The site on this DUF2442 domain-containing protein from a Chloroflexota bacterium posed a problem of mixed chemistry: an acidic stretch (Glu64, Asp67, Glu68, Asp69) shared the surface with basic Arg40 and nonpolar Trp37, Pro39 and Ile55. The binder was an antibody Fv, with its heavy chain (HC) and light chain (LC) each numbered sequentially. Residues marked HC or LC belong to the binder, and all others to the target. All structures and binding effects were computed rather than measured.

Target sequence: MSISPNKIAQAKSLYFDAERIHVLLSDGREISAPLEWFPRLRNATDEQRQQWELIGGGVGIHWEAIDEDISVAGLLGLPND

Starting Fv: VH: QVQLVQSGAEVKKPGSSVKVSCKASGGTLSDDEISWVRQAPGQGLEWMGWIIAVSGRTNYAQKFQGRVIITADESSNTAYMELNSLKSEDTAVYYCAKEVITYSSSSSKKKTKKEVIWGQGTMVTVSS VL: DIVLTQTPLSLPVSLGDQASISCRSSQSLEDNFFHIKHHWYLQKPGQSPKLLIYKESNRASGVPDRFSGSGSGTDFTLKISRVEAEDLGVYFCSQTAFYRTITFGAGTKLELK

Computed backbone of the complex, before any changes:
Amino acid sequence: MSISPNKIAQAKSLYFDAERIHVLLSDGREISAPLEWFPRLRNATDEQRQQWELIGGGVGIHWEAIDEDISVAGLLGLPND
Amino acid sequence: QVQLVQSGAEVKKPGSSVKVSCKASGGTLSDDEISWVRQAPGQGLEWMGWIIAVSGRTNYAQKFQGRVIITADESSNTAYMELNSLKSEDTAVYYCAKEVITYSSSSSKKKTKKEVIWGQGTMVTVSS
Amino acid sequence: DIVLTQTPLSLPVSLGDQASISCRSSQSLEDNFFHIKHHWYLQKPGQSPKLLIYKESNRASGVPDRFSGSGSGTDFTLKISRVEAEDLGVYFCSQTAFYRTITFGAGTKLELK
Repeated sequence: MSISPNKIAQAKSLYFDAERIHVLLSDGREISAPLEWFPRLRNATDEQRQQWELIGGGVGIHWEAIDEDISVAGLLGLPND
Repeated sequence: QVQLVQSGAEVKKPGSSVKVSCKASGGTLSDDEISWVRQAPGQGLEWMGWIIAVSGRTNYAQKFQGRVIITADESSNTAYMELNSLKSEDTAVYYCAKEVITYSSSSSKKKTKKEVIWGQGTMVTVSS
Repeated sequence: DIVLTQTPLSLPVSLGDQASISCRSSQSLEDNFFHIKHHWYLQKPGQSPKLLIYKESNRASGVPDRFSGSGSGTDFTLKISRVEAEDLGVYFCSQTAFYRTITFGAGTKLELK
């Protein structure tokens, strides 16, 4: 059956340090972004930050407790679409 | 509890600029994004952009790119929207808006409720 | 760019009627709808807009349960089970896209016959 040959690398997991979120991707890259980009995550407790789920097989990451969404395409600086 | 109070109405000539302020009280601007939305008389709503006050990060609607500058001053808890090279079609009410989120902790799966707080609006009239 | 098309643009009603307003998006994210969130606002005459429904079907704080939202893909609907005088005004659909860019529909005026 056909595949999606233009799929963007997908999030697999993530972790935080004091200033940044780090997202591990399906293609082996790790992308970091400042928590200042995501005030809800910056102000969240460690427990809230850990309660994430992948959406669309990893095209996005959702935190229900703080209603935050991050897209992998957005972290990579790809055009909005 | 959070309230957004905007600066007063302005009358401007074509080619000039306007800077509208939006001061928060009962809360802080620095913990989330502030959006700017305008509405021409008898027309619909038009998003202009937002700012995250703590970082200064902005995102502008393509229509306004190059003419709009959104800034924030954390010390005064105030956001600003400046629109340059004014034309008559820029006559509108300009709003600032901020989301407020409330959390339920009744179970291990937390639920949220949303509210959006809007400023009272600032009428900007551009006429010759 | 995303275009939101509302129908009807004007909806005359009698108090107590059921009302239904449609919003169609020019783009569908069949595989990834978490990137786009659909909302509804009401603007009463002389007032700032107020959030009614967020993320397709969730009622905002203080919104009566006679308001319900539904839809997926490209088609979204706001229903009012029994129109009251306080419900009159202009209804806007809205989408928050990737990196939180925002688009509004042109509006639907709910007005008395």

Each trial was compared with the parent sequence, the best design up to that point.

The first trial combined HC Y103H (CDR-H3) and LC F34L (CDR-L1), where the original rings grazed Ala65 and Ile55, respectively. The model suggested essentially unchanged binding, and the parent sequence was kept. HC His103 hydrogen-bonded to the Ala65 backbone and rested against Ile66, while LC Leu34 met Asp81. These contacts brought no evident net gain.

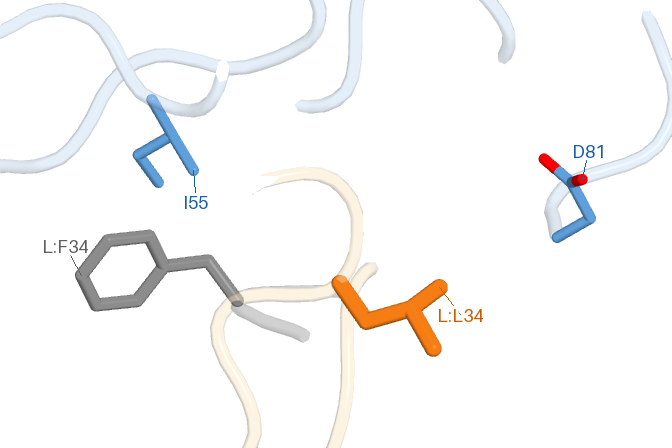
LC F34L is shown with Ile55 and Asp81, with the old side chain in gray, the new one in orange and target residues in blue. Throughout, dashed lines are the polar contacts of just the one model drawn; only those that persist from model to model count as bonds in the text.

HC D31N (CDR-H1) was paired with LC F34I. HC Asp31 had lightly touched Pro39 and Asn43, and LC Phe34 had skimmed Ile55. The pair appeared detrimental to predicted binding and was dropped. No reliable pose emerged, and such marginal contacts did not explain the loss.

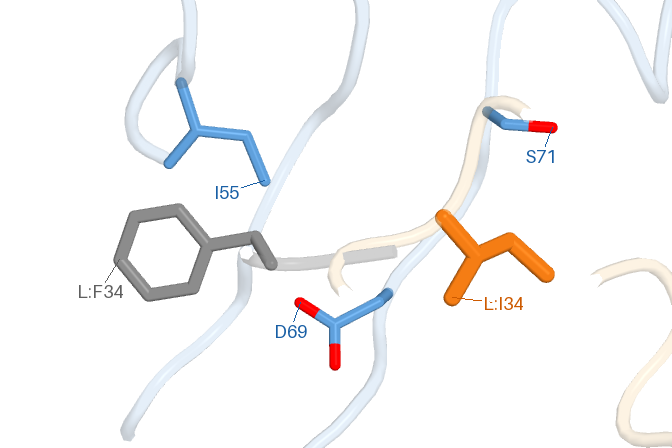
LC F34I is overlaid on the parent pose beside Ile55, Asp69 and Ser71.

The next trial joined HC V54Q and S55L (CDR-H2) with LC R100I (CDR-L3). HC Val54 had brushed Glu36 and Arg42, HC Ser55 lay against Glu36, and LC Arg100 formed a salt bridge with Glu68. For predicted binding, the set was harmful and was discarded. The complex could not be modeled with confidence. Losing the salt bridge or crowding Glu36 could each have contributed.

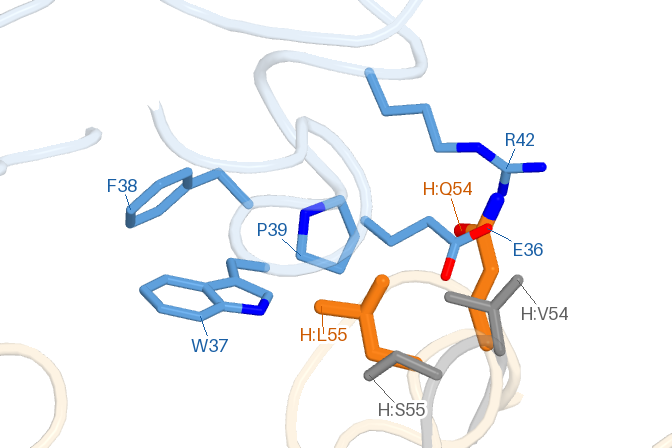
HC V54Q and S55L are overlaid on the parent pose near Glu36, Trp37, Pro39 and Arg42.

HC R57Y (CDR-H2) accompanied LC F98R and Y99S (CDR-L3). The original residues contacted Trp37, Ser71, and Gly74 with Asn80, respectively. This sequence was predicted to bind more loosely and was set aside. Its pose was uncertain, and the loss could not be assigned to any single change.

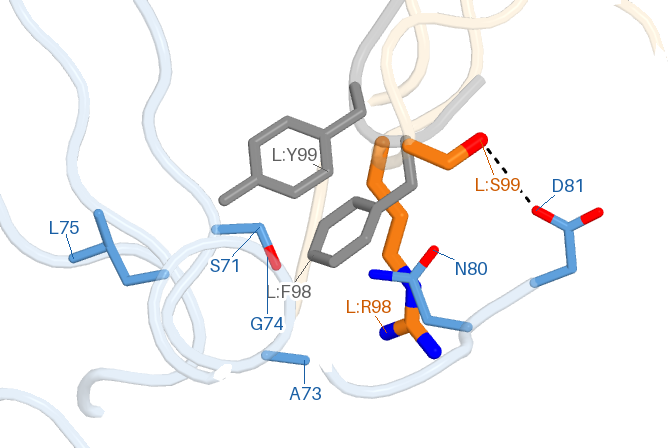
LC F98R and Y99S are shown with Ser71, Gly74, Asn80 and Asp81.

LC Y99D alone replaced the tyrosine lying against Gly74 and Asn80. Its predicted effect on binding was an improvement, and the variant became the parent sequence. LC Asp99 kept the Asn80 contact but no longer reached Gly74. A smaller polar side chain may have fitted beside the target's C-terminal tail more easily than an aromatic ring.

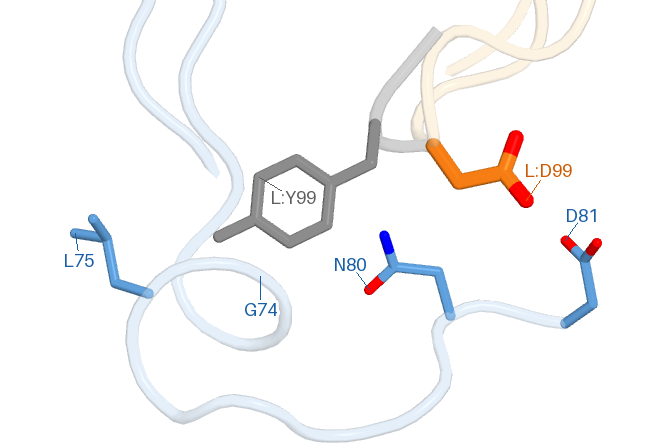
LC Y99D is shown with Gly74, Leu75, Asn80 and Asp81.

HC D32N (CDR-H1) was tested with LC F98K. HC Asp32 had formed a salt bridge with Arg40, while LC Phe98 now covered Ile55, Gly60, Asp69 and Ser71. Modeling suggested that the pair loosened binding, so neither was retained. No dependable pose was found. Plausible causes were the neutralized partner of Arg40 and a charge placed on a partly nonpolar patch.

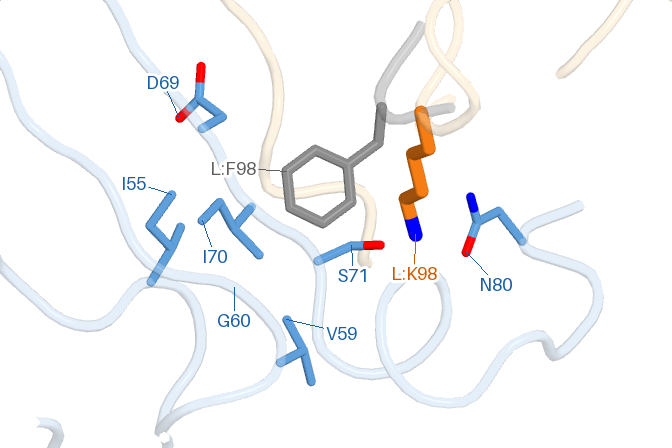
LC F98K is shown with Ile55, Gly60, Asp69 and Ser71.

HC S30G (CDR-H1) and LC F98M altered a serine that grazed Pro39 and the same phenylalanine. Together they appeared strongly detrimental to predicted binding and were rejected. The placement of the Fv was uncertain. Glycine may have made its loop too flexible, but its effect was not separated from that of methionine.

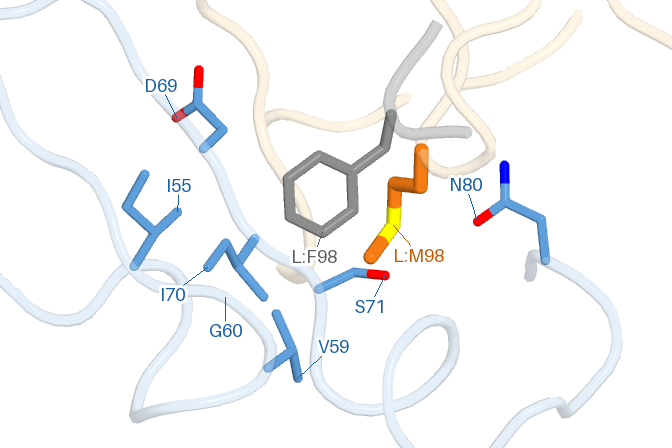
LC F98M is shown with Ile55, Val59, Gly60 and Ser71.

HC I52V (CDR-H2) came with LC K37S (CDR-L1). HC Ile52 had rested on Pro39, and LC Lys37 formed salt bridges with Asp67 and Asp69. For computed binding the combination was very harmful, and the parent sequence stood. No credible pose resulted. Removing a positive charge from the acidic stretch was a likely, though unisolated, cause.

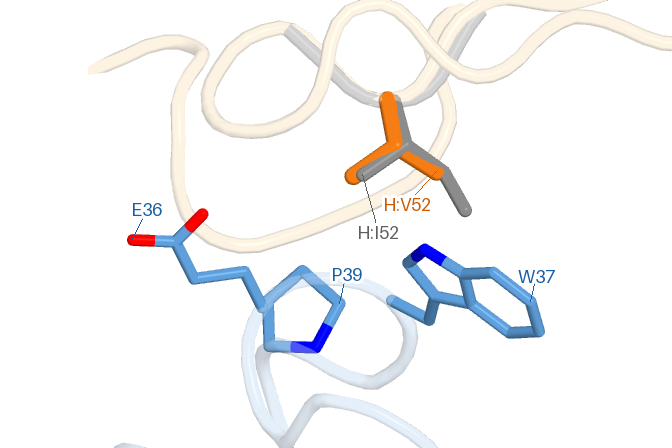
HC I52V is shown with Glu36, Trp37 and Pro39.

LC K55E (CDR-L2) reversed the charge of a lysine that paired with Glu64 and Asp67. The variant was predicted to bind far more loosely and was not kept. It lacked a well-defined pose, probably because glutamate turned attraction to these carboxylates into repulsion.

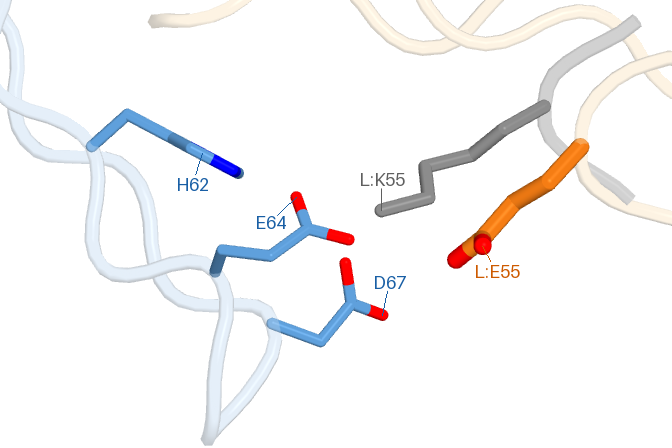
LC K55E is shown with His62, Glu64 and Asp67.

HC R57S shortened the arginine that lay against Trp37. The predicted effect was a large reduction in binding, and arginine was retained. The model settled on no trustworthy complex. Arginine offers tryptophan a long aliphatic stem and a flat cationic group, and serine presumably could replace neither.

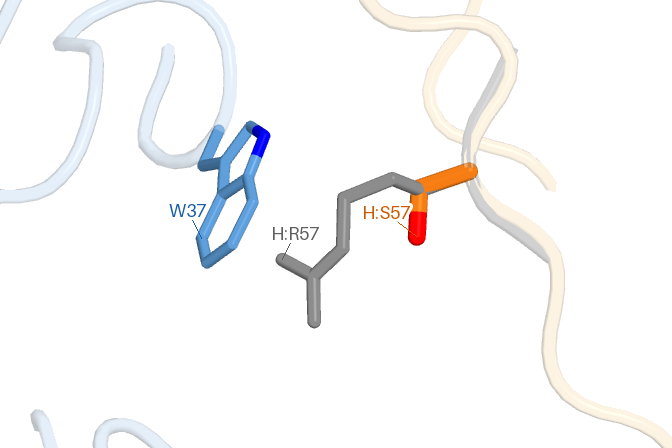
HC R57S is overlaid on the parent pose beside Trp37.

LC D99Q exchanged the aspartate touching Asn80 for a longer, neutral amide. The modeled complex suggested little change in binding, so aspartate stayed. LC Gln99 hydrogen-bonded to the Leu78 backbone, while LC Arg100 came close to the like charge of Arg40. The result implied that LC position 99 did not require a negative charge.

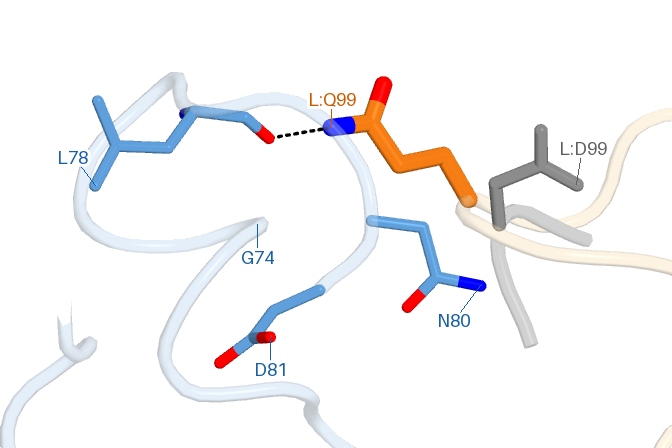
LC D99Q is shown with Gly74, Leu78 and Asn80.

HC I101E and Y103V were combined in CDR-H3. HC Ile101 had pressed against Arg40, and HC Tyr103 had skimmed Gln48, Ala65 and Ile66. The pair appeared severely detrimental to predicted binding and was dropped. No reliable pose was obtained. Glutamate might have paired with Arg40, but it sacrificed nonpolar surface near the acidic Asp67; the valine could also have been responsible.

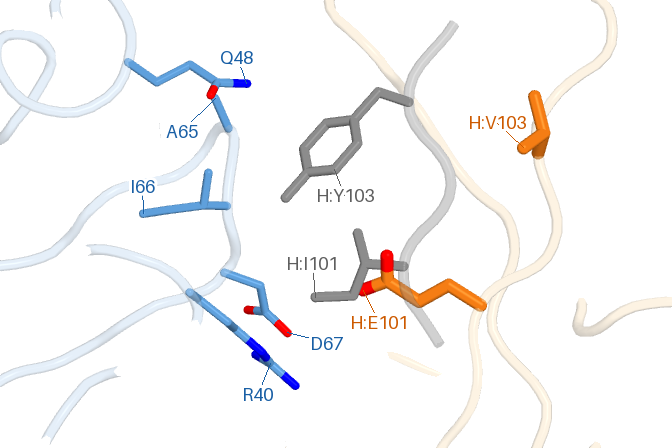
HC I101E and Y103V are shown with Arg40, Ala65, Ile66 and Asp67.

HC D32Y and Y103E replaced the salt-bridge partner of Arg40 and the same peripheral tyrosine. For predicted binding this was harmful, and the parent sequence remained. The pose was again uncertain. Both trials that removed HC Asp32 had lost ground, consistent with a useful salt bridge, although each included another change.

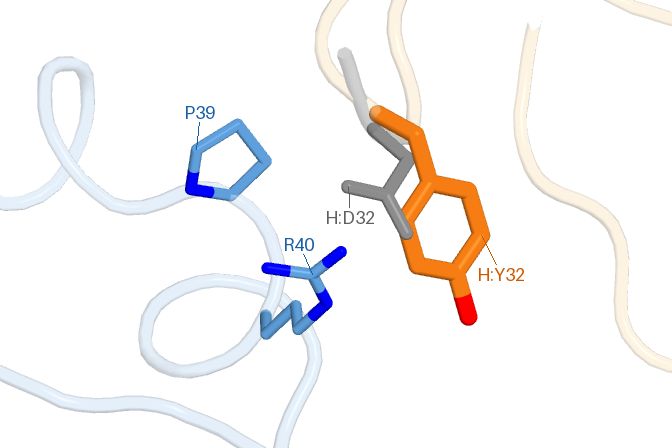
HC D32Y is shown with Pro39 and Arg40.

HC S55A, HC I101L and LC F98M were then introduced together. The outgoing residues touched Glu36, Arg40, and the patch from Ile55 to Ser71, respectively. The variant was predicted to bind more tightly and became the parent sequence. HC Ala55 stayed on Glu36, HC Leu101 extended from Arg40 to Ile66 and Asp67, and LC Met98 retained Ser71. In addition, LC Lys37 settled against Asp69, and LC Arg100 hydrogen-bonded to that residue's backbone. Leucine's broader reach may have helped, but no change was isolated. Methionine was evidently acceptable here, which cast suspicion on HC S30G in the earlier pairing.

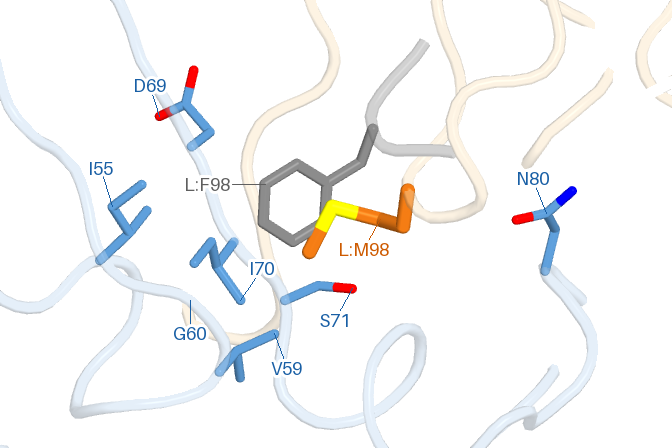
LC F98M is shown with Ile55, Val59, Asp69 and Ser71.

HC I52V returned alongside LC T101I (CDR-L3). HC Ile52 still lay on Pro39, whereas LC Thr101 had no persistent target contact. The computed effect on binding was an improvement, and both were carried forward. HC Val52 kept Pro39 and LC Ile101 grazed Asn80, while the pose shifted. HC Arg57 gained contact with Phe38, LC Phe33 with Gly56, and LC His35 with His62. HC Leu101 left Ile66, and the newly added LC contacts with Asp69 were lost. The gain probably came from this reseating, and the tolerance of valine pointed to LC K37S as the earlier liability.

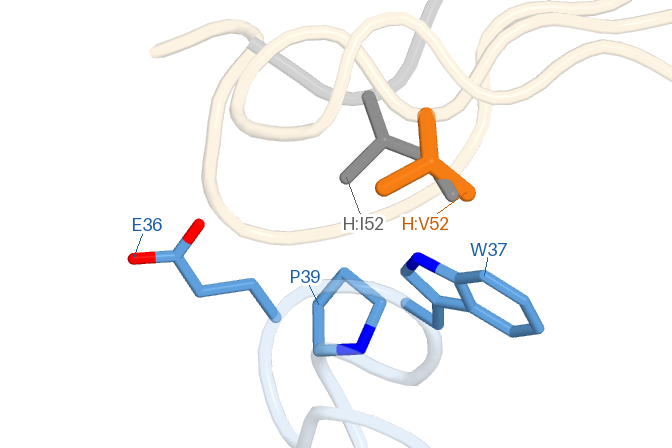
HC I52V is shown beside Pro39, with Glu36 and Trp37 nearby.

HC T112S (CDR-H3) removed a methyl group from a threonine that just reached Ala65. The model suggested essentially unchanged binding, and threonine was kept. HC Ser112 touched Ala65 just as lightly, and HC Tyr103 gained a hydrogen bond to the Ala65 backbone. The methyl group apparently contributed little at this edge.

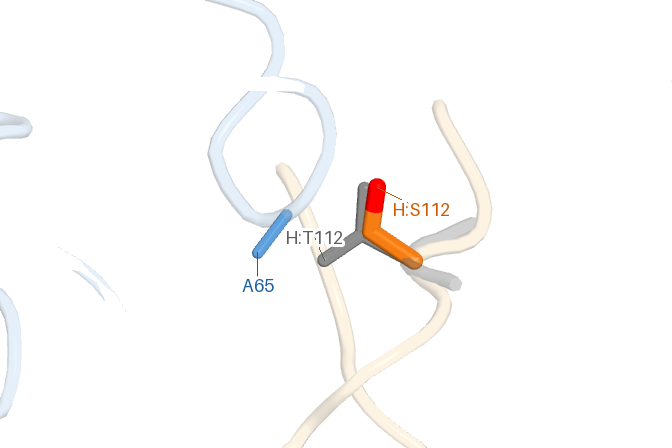
HC T112S is shown with Ala65.

The best design carried HC I52V, S55A and I101L with LC F98M, Y99D and T101I. Its interface was modeled with confidence, and its predicted binding was far better than that of the starting Fv.

Final Fv: VH: QVQLVQSGAEVKKPGSSVKVSCKASGGTLSDDEISWVRQAPGQGLEWMGWIVAVAGRTNYAQKFQGRVIITADESSNTAYMELNSLKSEDTAVYYCAKEVLTYSSSSSKKKTKKEVIWGQGTMVTVSS VL: DIVLTQTPLSLPVSLGDQASISCRSSQSLEDNFFHIKHHWYLQKPGQSPKLLIYKESNRASGVPDRFSGSGSGTDFTLKISRVEAEDLGVYFCSQTAMDRIITFGAGTKLELK

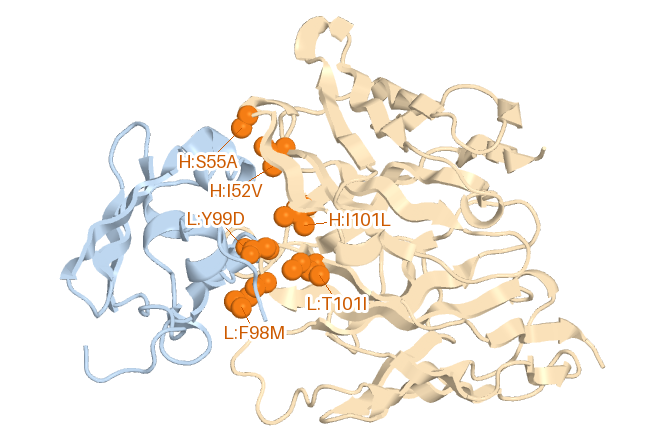
The final complex is shown with the target in pale blue, the binder in pale orange and side chains that differ from the start as orange spheres.

Overall, the predictions favored charges matched to the target. LC Lys55, LC Lys37, LC Arg100 and HC Lys114 met the acidic stretch, while HC Asp32 and HC Glu99 paired with Arg40. They also favored the long side chain of HC Arg57 against Trp37 and Phe38. Single changes supported LC Lys55 and HC Arg57 most directly, whereas HC Glu99 and HC Lys114 were never varied.

Around these anchors, the preferred design used modest nonpolar side chains: HC Val52 on Pro39, HC Ala55 on Glu36 and Trp37, HC Leu101 on Arg40, and LC Met98 on Ile55, Val59 and Ser71. LC position 99 favored aspartate or glutamine over tyrosine, with the final aspartate hydrogen-bonding to Ser71 and the Asp69 backbone. The predictions argued against reversing the charge of LC Lys55 or shortening HC Arg57. Less decisively, they disfavored removing other salt bridges, placing charge at LC position 98 or HC position 101, and introducing glycine at HC position 30.